# Designing a minibinder against a bacterial DUF302 protein

The target is a bacterial protein containing a DUF302 domain. Its binding site combines hydrophobic side chains from several strands with a neighbouring helix, loops and some positively charged residues.

Target sequence: MRMEHDRYVLRQRTSDDPGTADARIRDALAAEGFGVLTEIDVTATLKTKLDVEVPPYTILGACKPAYAHEAIGIDPAIGGLLPCNVVVRAHPDGGSEFIAIDPGAMMGLTGVAELDEVAAAVRGELSRALEAAASQ

The binder is a helical protein of 80 residues that meets this site mainly through its third and fourth helices.

Starting binder sequence: SAAERFLSLFRELEDNLSDPAQREFVRPAEDAFRRLIENGDDDDAEDFALSVFAQLAAESILSDNSEFLRFFRDFLEELS

The two are predicted to dock like this:
Amino acid sequence: MRMEHDRYVLRQRTSDDPGTADARIRDALAAEGFGVLTEIDVTATLKTKLDVEVPPYTILGACKPAYAHEAIGIDPAIGGLLPCNVVVRAHPDGGSEFIAIDPGAMMGLTGVAELDEVAAAVRGELSRALEAAASQ
Amino acid sequence: SAAERFLSLFRELEDNLSDPAQREFVRPAEDAFRRLIENGDDDDAEDFALSVFAQLAAESILSDNSEFLRFFRDFLEELS
């Protein structure tokens, strides 16, 4: 199988602080039909569990039920790897950054070609959400 | 080197996962990372590693498994 050298994440910078960025990405995801099923405050978790400080870093588990239903229908084993993860982090150079994990990168490791169309659709909608969240 | 440190983290992750399904996932991920580095695609390799580690970090935190958190902290430091 030939490995493509395509982008594995979608990245979008914003000048907003992490709290403002978090609120905006949630609104943008909702506008694309994604629900946020999980919210992981990595910064708080690392402080609580390991007593270490890291800059603001949150992982949102975004899910659009229609895509989840379709993916599980194609391959029930892959459904457990959903939702799609979107990182909101403070950027070292200032502001914040959104990083959406490209579902195609993870699904591509399975070799199930039927998932490629679902992954491409999800990537397109996540890209729009990230761009909208970075816009006023 | 940063590439050697990232590969070490993948190896430690593979050695410490108890779930065979997760090991089957991480093994080809390490291979893909290595090929990206060997081809000189360092920026793509870093992004690929982020996709893997962020997903595993989310799963670890949701399952209250603190053993992976140290590896994720180390990974975030290598990205900075």

All structures and outcomes below are computed predictions, plausible but untested by experiment. Mutations are in the binder, and each mutant is compared with the reference, the best design so far.

## The contact face of helices 3 and 4

With Gln55Glu/Ile61Asn, the modelled interface deteriorates sharply. In helix 3 of the reference, Gln55 grazes target Leu81, Asn85 and Met106, while Ile61 rests against target Ile40 and Thr45. The mutant cannot be placed reliably, and either the added charge or the loss of a hydrophobic side chain could be responsible.

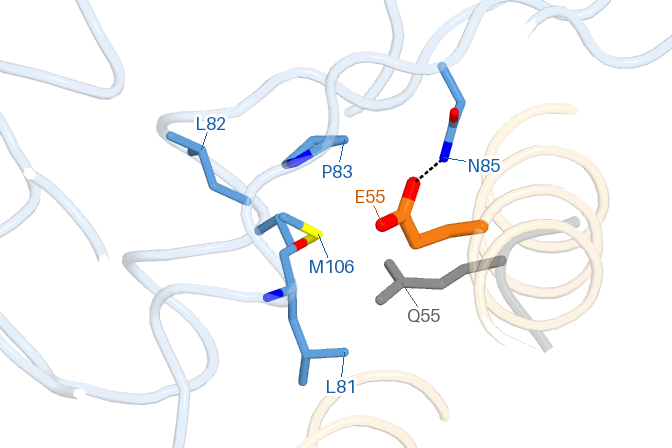
Gln55Glu near target Leu81, Asn85 and Met106, with the old side chain gray, the new one orange and target residues blue. Only one of the repeated predictions is pictured each time, with dashes for its possible hydrogen bonds; the text follows the consensus of the predictions, so the two can differ.

Arg70Asp/Leu76Met scores below the reference. In helix 4, Arg70 only brushes target Leu50, whereas Leu76 lies against target Tyr57. The mutant reverses a charge and swaps a branched side chain for a flexible one, but its position is too uncertain to explain the result.

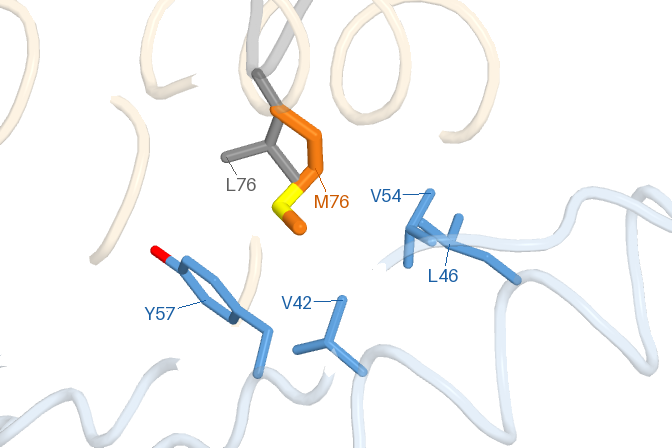
Leu76Met among target Val42, Leu46, Val54 and Tyr57.

Arg73Lys is predicted to be helpful and becomes the reference. Arg73, in helix 4, contacts target Val52, and lysine reaches target Leu50 as well. Its slimmer end may let the hydrocarbon stem settle against both while the charge stays in water.

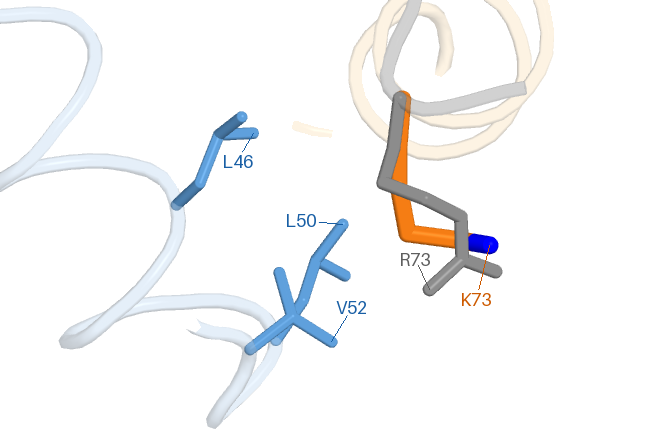
Arg73Lys beside target Leu46, Leu50 and Val52.

Asp47Arg/Ala58Ser is predicted to be harmful. In helix 3, position 47 keeps its contact with target Val9 but loses its salt bridge to target Arg11, which now faces a like charge. Ala58 sits against target Ile59, whereas the more polar serine only skims target Ile40. The binder also shifts, losing contacts at Gln55 and Ile61, and either mutation may contribute.

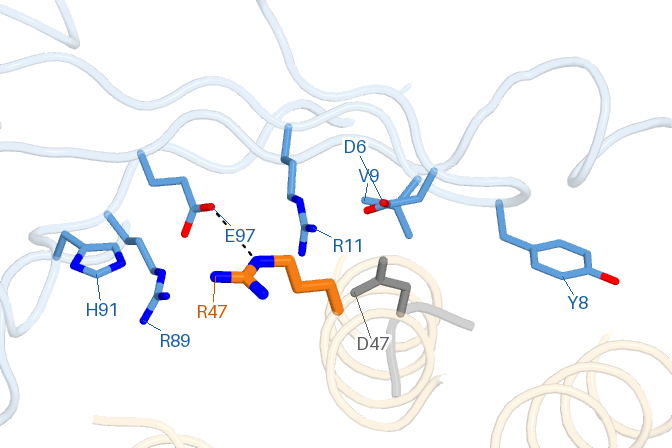
Asp47Arg near target Asp6, Val9 and Arg11.

Lys73Met scores far below the reference. Lysine lies along target Leu50 and Val52, while the mutant has no dependable placement. Methionine could in principle suit those hydrophobic neighbours, so the result suggests that the charged tip matters too.

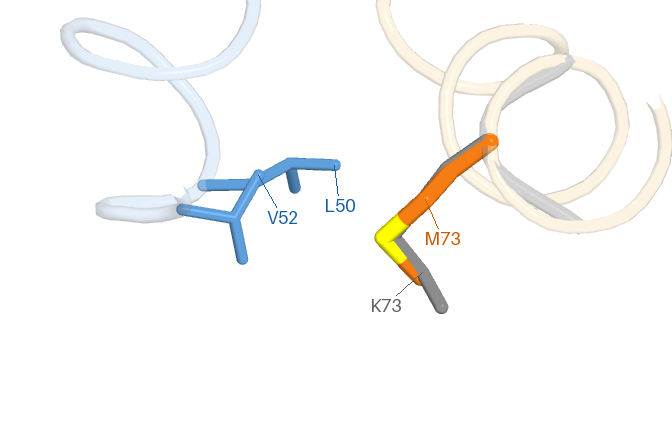
Lys73Met beside target Leu50 and Val52.

The modelled interface deteriorates with Gln55Ile/Ser66Trp. In this reference, Gln55 hydrogen-bonds to target Asn85 and the backbone of target Gly80. Isoleucine keeps a contact with target Met106 and adds target Ile101, but cannot form those bonds, a plausible cost. In helix 4, Ser66 lightly touches target Lys49, and the much larger tryptophan finds no lasting partner.

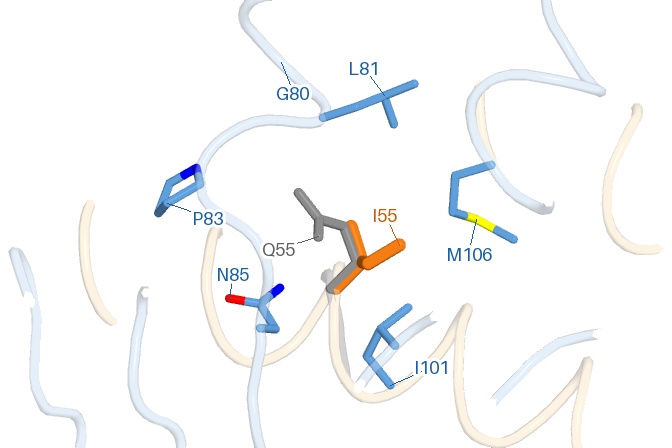
Gln55Ile among target Gly80, Asn85, Ile101 and Met106.

Ala54Tyr/Leu69Val is predicted to be very harmful. Ala54, in helix 3, just reaches target Ile59, Asn85 and Ile101, and Leu69, in helix 4, leans on target Leu46 and Lys49. Tyrosine may be too bulky or valine too short, but the mutant yields no trustworthy arrangement to settle the question.

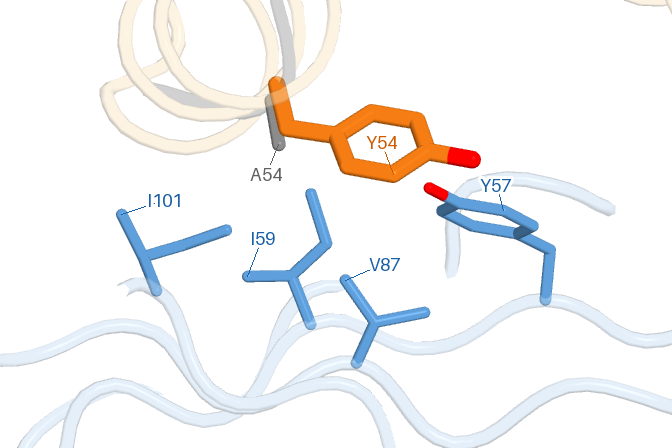
Ala54Tyr laid onto the reference's pose, with target Tyr57, Ile59, Val87 and Ile101.

Ile61Gln makes the modelled interface deteriorate severely. Isoleucine fits against target Ile40 and Thr45, and with glutamine the binder's position becomes uncertain. Together with the earlier mutant carrying asparagine here, this suggests that the patch needs a hydrophobic partner.

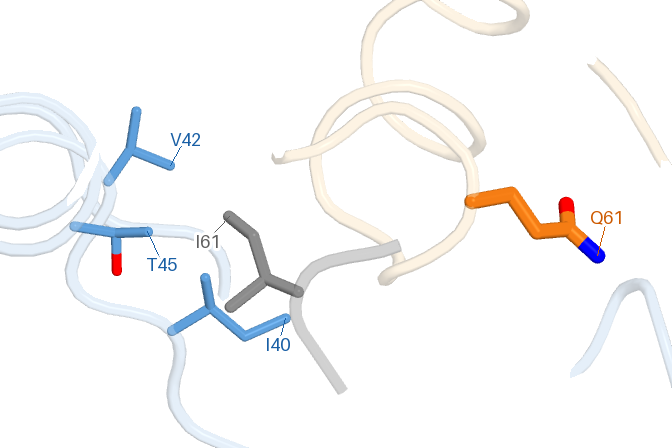
Ile61Gln laid onto the reference's pose, with target Ile40, Val42 and Thr45.

With Ala54Pro/Leu76Ile, the modelled interface improves, and both mutations are carried forward. Proline's compact ring presses against target Ile59 and Asn85, which alanine scarcely reaches. Ile76 keeps leucine's contact with target Tyr57 and adds target Val42 and Val54. Among other rearrangements, binder Glu46 gains a salt bridge to target Arg11. Closer hydrophobic packing is a likely benefit, though neither mutation can be credited alone.

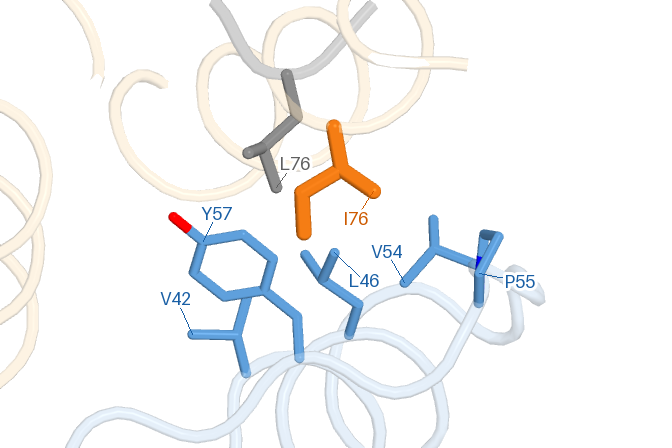
Leu76Ile among target Val42, Val54 and Tyr57.

## Around the target's tyrosines

Phe48Val/Leu79Asp scores far below the reference. In helix 3, both phenylalanine and valine contact target Tyr8. In helix 4, Leu79 grazes target Tyr57, Arg89 and Pro92, while Asp79 makes a backbone hydrogen bond with that arginine. The binder shifts, however, losing the bridge from Glu46 to target Arg11 and the contacts of Ser51 and Phe53 with the target's tyrosines. These losses may outweigh the new bond.

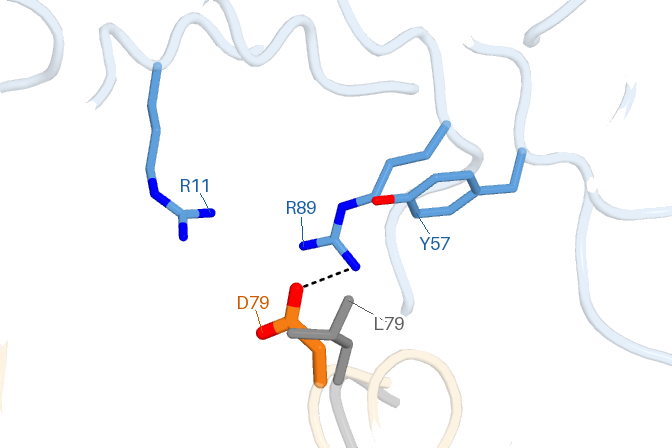
Leu79Asp near target Arg11, Tyr57 and Arg89.

Phe75Arg is predicted to be strongly harmful. Phe75, in helix 4, has only a glancing contact with target Tyr57, and the mutant has no reliable placement, so contacts explain little. The ring may help hold the binder's own helices together, a role poorly suited to a charged residue.

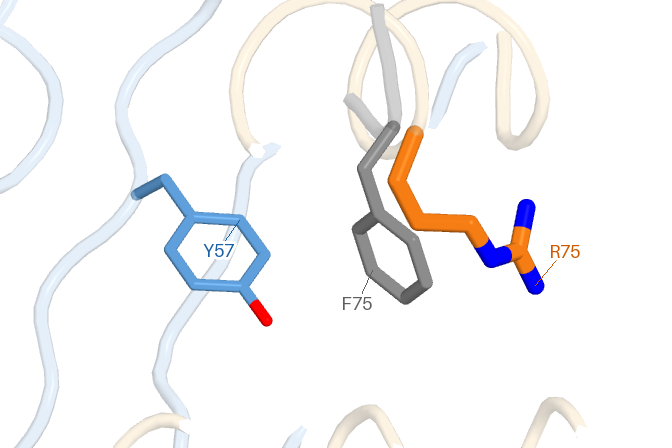
Phe75Arg beside target Tyr57.

Phe48Leu/Leu62Gln scores above the reference and replaces it. Leu48 preserves the contact with target Tyr8, while neither side chain at position 62, late in helix 3, touches the target consistently. The benefit may be indirect: binder Glu46 gains a salt bridge to target Arg89, Pro54 reaches target Val87, and Gln55 hydrogen-bonds to target Asn85.

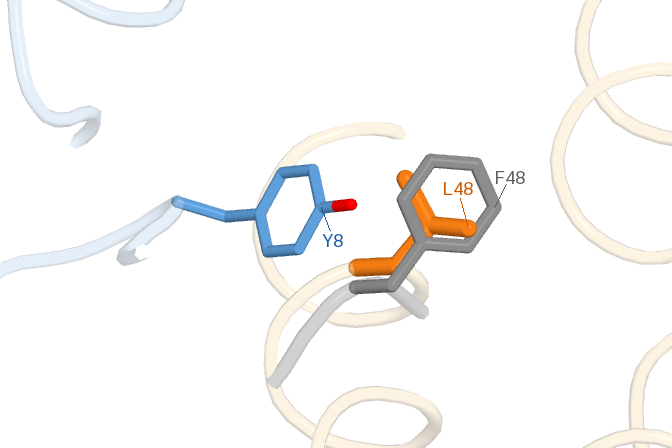
Phe48Leu beside target Tyr8.

## Charged and polar positions along the interface

With Glu46Asp, the modelled interface deteriorates greatly. Glutamate extends from helix 3 to bridge target Arg11 and Arg89, whereas aspartate holds no stable contact. The charge is unchanged, so the likely problem is reach, since aspartate is shorter by one methylene group.

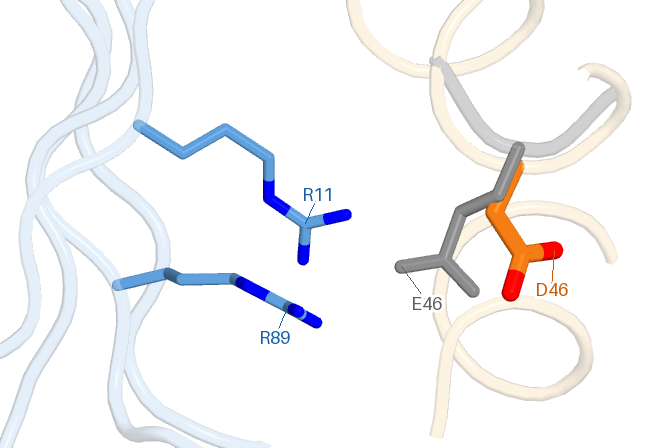
Glu46Asp near target Arg11 and Arg89.

Lys73Ser is predicted to be harmful. Lysine now rests on target Val52 and Val54, which serine hardly reaches, and binder Asp64 also loses contact with target Lys49. Given the arginine and methionine results, this position seems to prefer a long, slender stem with a charged end.

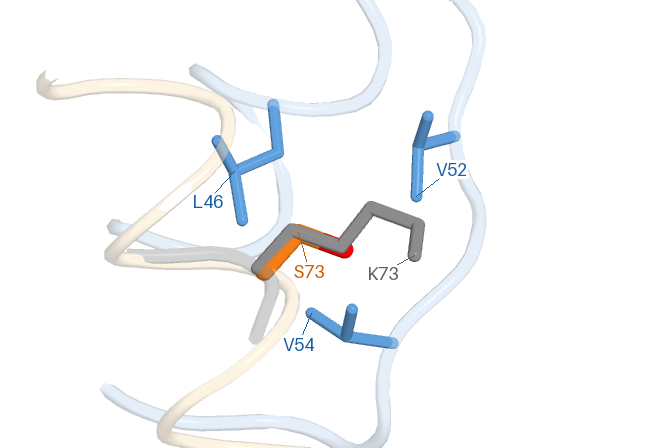
Lys73Ser beside target Leu46, Val52 and Val54.

Leu48Gln is predicted to be harmless, scoring about level with the reference, and leucine stays. Glutamine also lies against target Tyr8, although binder Glu46 loses its bridge to target Arg89 and Pro54 its contact with target Asn85. The tyrosine apparently tolerates a polar neighbour here.

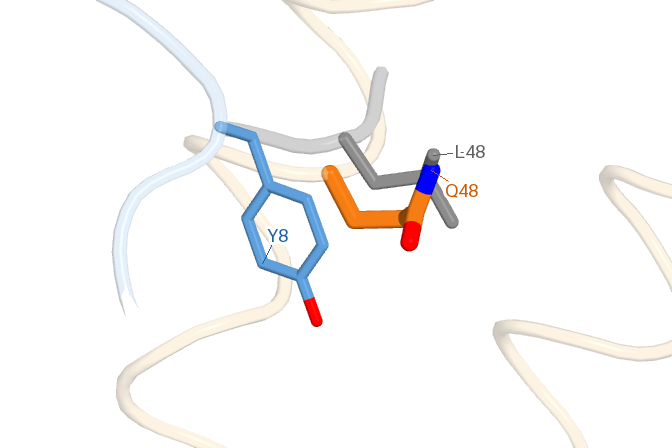
Leu48Gln beside target Tyr8.

Leu50Asp improves the modelled interface and enters the reference. In helix 3, aspartate retains leucine's contact with target Ile99 and adds a salt bridge to target Arg11, which binder Glu46 gives up. Position 50 lies where a hydrophobic surface meets a positive charge, which may explain why a short acid suits it.

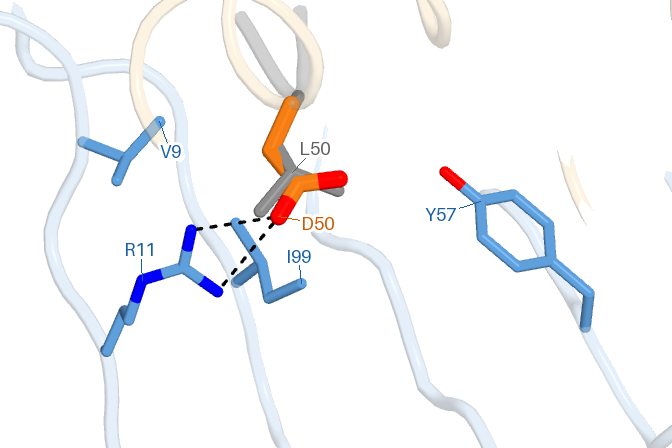
Leu50Asp among target Val9, Arg11, Tyr57 and Ile99.

## Helix 3 and neighbouring helix 2

Gln22His/Ser51Ala scores far below the reference. Position 22, in helix 2, has no regular target partner before or after, and alanine keeps serine's contact with target Tyr8. Yet the binder moves, separating Asp50 from target Ile99, Leu69 from target Leu46 and Ile76 from target Val42. New contacts elsewhere apparently fail to compensate, and those at the mutated positions do not explain the movement.

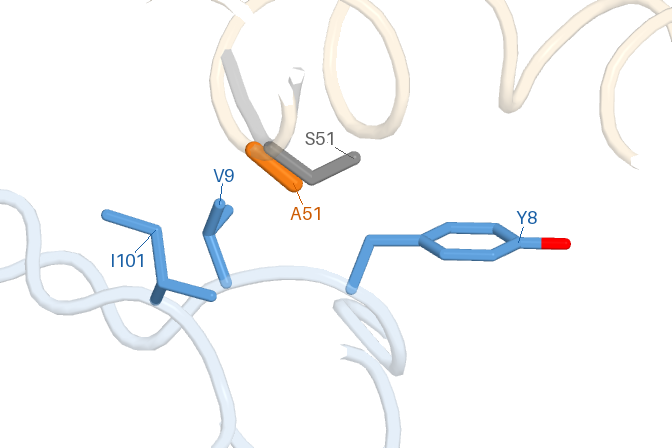
Ser51Ala near target Tyr8, Val9 and Ile101.

The modelled interface deteriorates with Pro28Asn/Asp44Glu. Pro28, in helix 2, has no persistent contact, while asparagine hydrogen-bonds to the backbone of target Leu109. In helix 3, Asp44 bridges to target Arg2 and touches target Tyr8, but the longer glutamate lies against the like-charged target Asp6 instead. Binder Asp47 and Ser51 also lose target Tyr8, so losses along helix 3 may exceed the gains along helix 2.

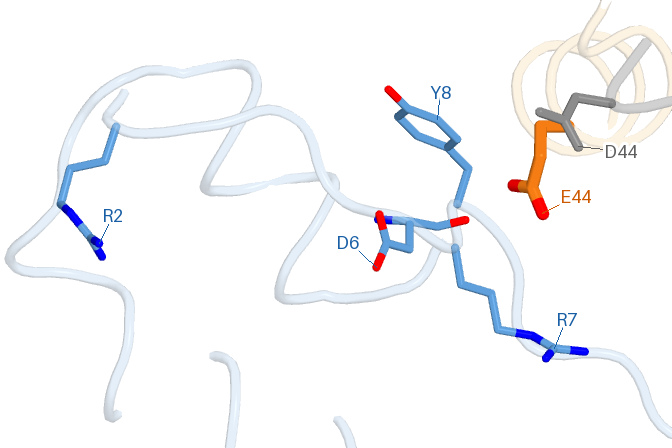
Asp44Glu near target Arg2, Asp6 and Tyr8.

Gln55Glu/Glu59Ile is predicted to be very harmful. Here Gln55 only skirts target Gly80, Leu81 and Asn85, while glutamate hydrogen-bonds to that asparagine. One turn along helix 3, isoleucine loses Glu59's faint contact with target Gly80. Despite some gains elsewhere, binder Asp50 parts from target Ile99 and Ile61 from target Ile40. Both mutants containing Glu55 fare badly, perhaps because partly burying a charge is costly, but neither isolates it.

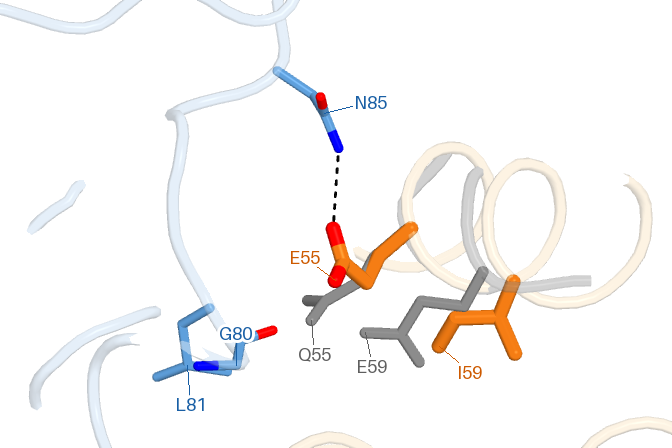
Gln55Glu/Glu59Ile near target Gly80, Leu81 and Asn85.

## The interface as a whole

The best design carries Phe48Leu/Leu50Asp/Ala54Pro/Leu62Gln/Arg73Lys/Leu76Ile. It scores far above the starting binder, and its interface is predicted with confidence.

Final binder sequence: SAAERFLSLFRELEDNLSDPAQREFVRPAEDAFRRLIENGDDDDAEDLADSVFPQLAAESIQSDNSEFLRFFKDFIEELS

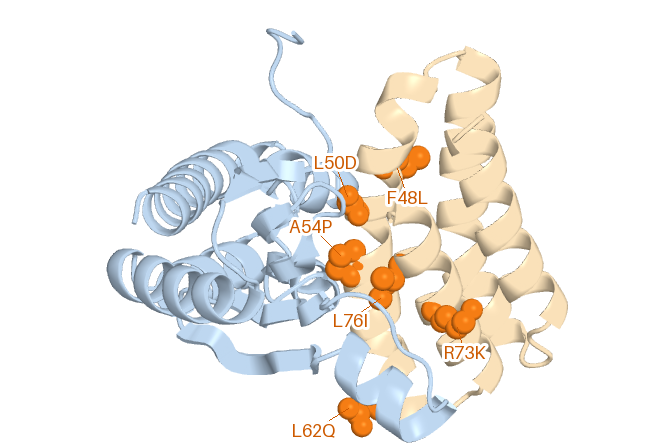
The final complex, with the target pale blue, the binder pale orange and side chains that differ from the start as orange spheres.

The predictions favor a binder with an acidic cluster early in helix 3. Asp44 pairs with target Arg2, Asp47 and Asp50 with target Arg11, and Glu46 with target Arg89, where glutamate's length appears important. Nearby, binder positions 48 and 51 help cover target Tyr8, with leucine or glutamine about equally acceptable at 48.

Further along, they favor closely fitting hydrophobic side chains: Pro54 against target Ile59 and Val87, Ile61 against target Ile40, and Leu69, Phe72 and Ile76 across the target surface around Val42, Leu46 and Tyr57. At binder position 73, lysine is preferred to arginine, methionine and serine.

The clearest binder changes to avoid are shortening Glu46, making Ile61 polar and replacing Phe75 with arginine. Paired mutations suggest, less firmly, keeping a neutral glutamine at 55 and avoiding a bulky ring at 54 or a positive charge at 47.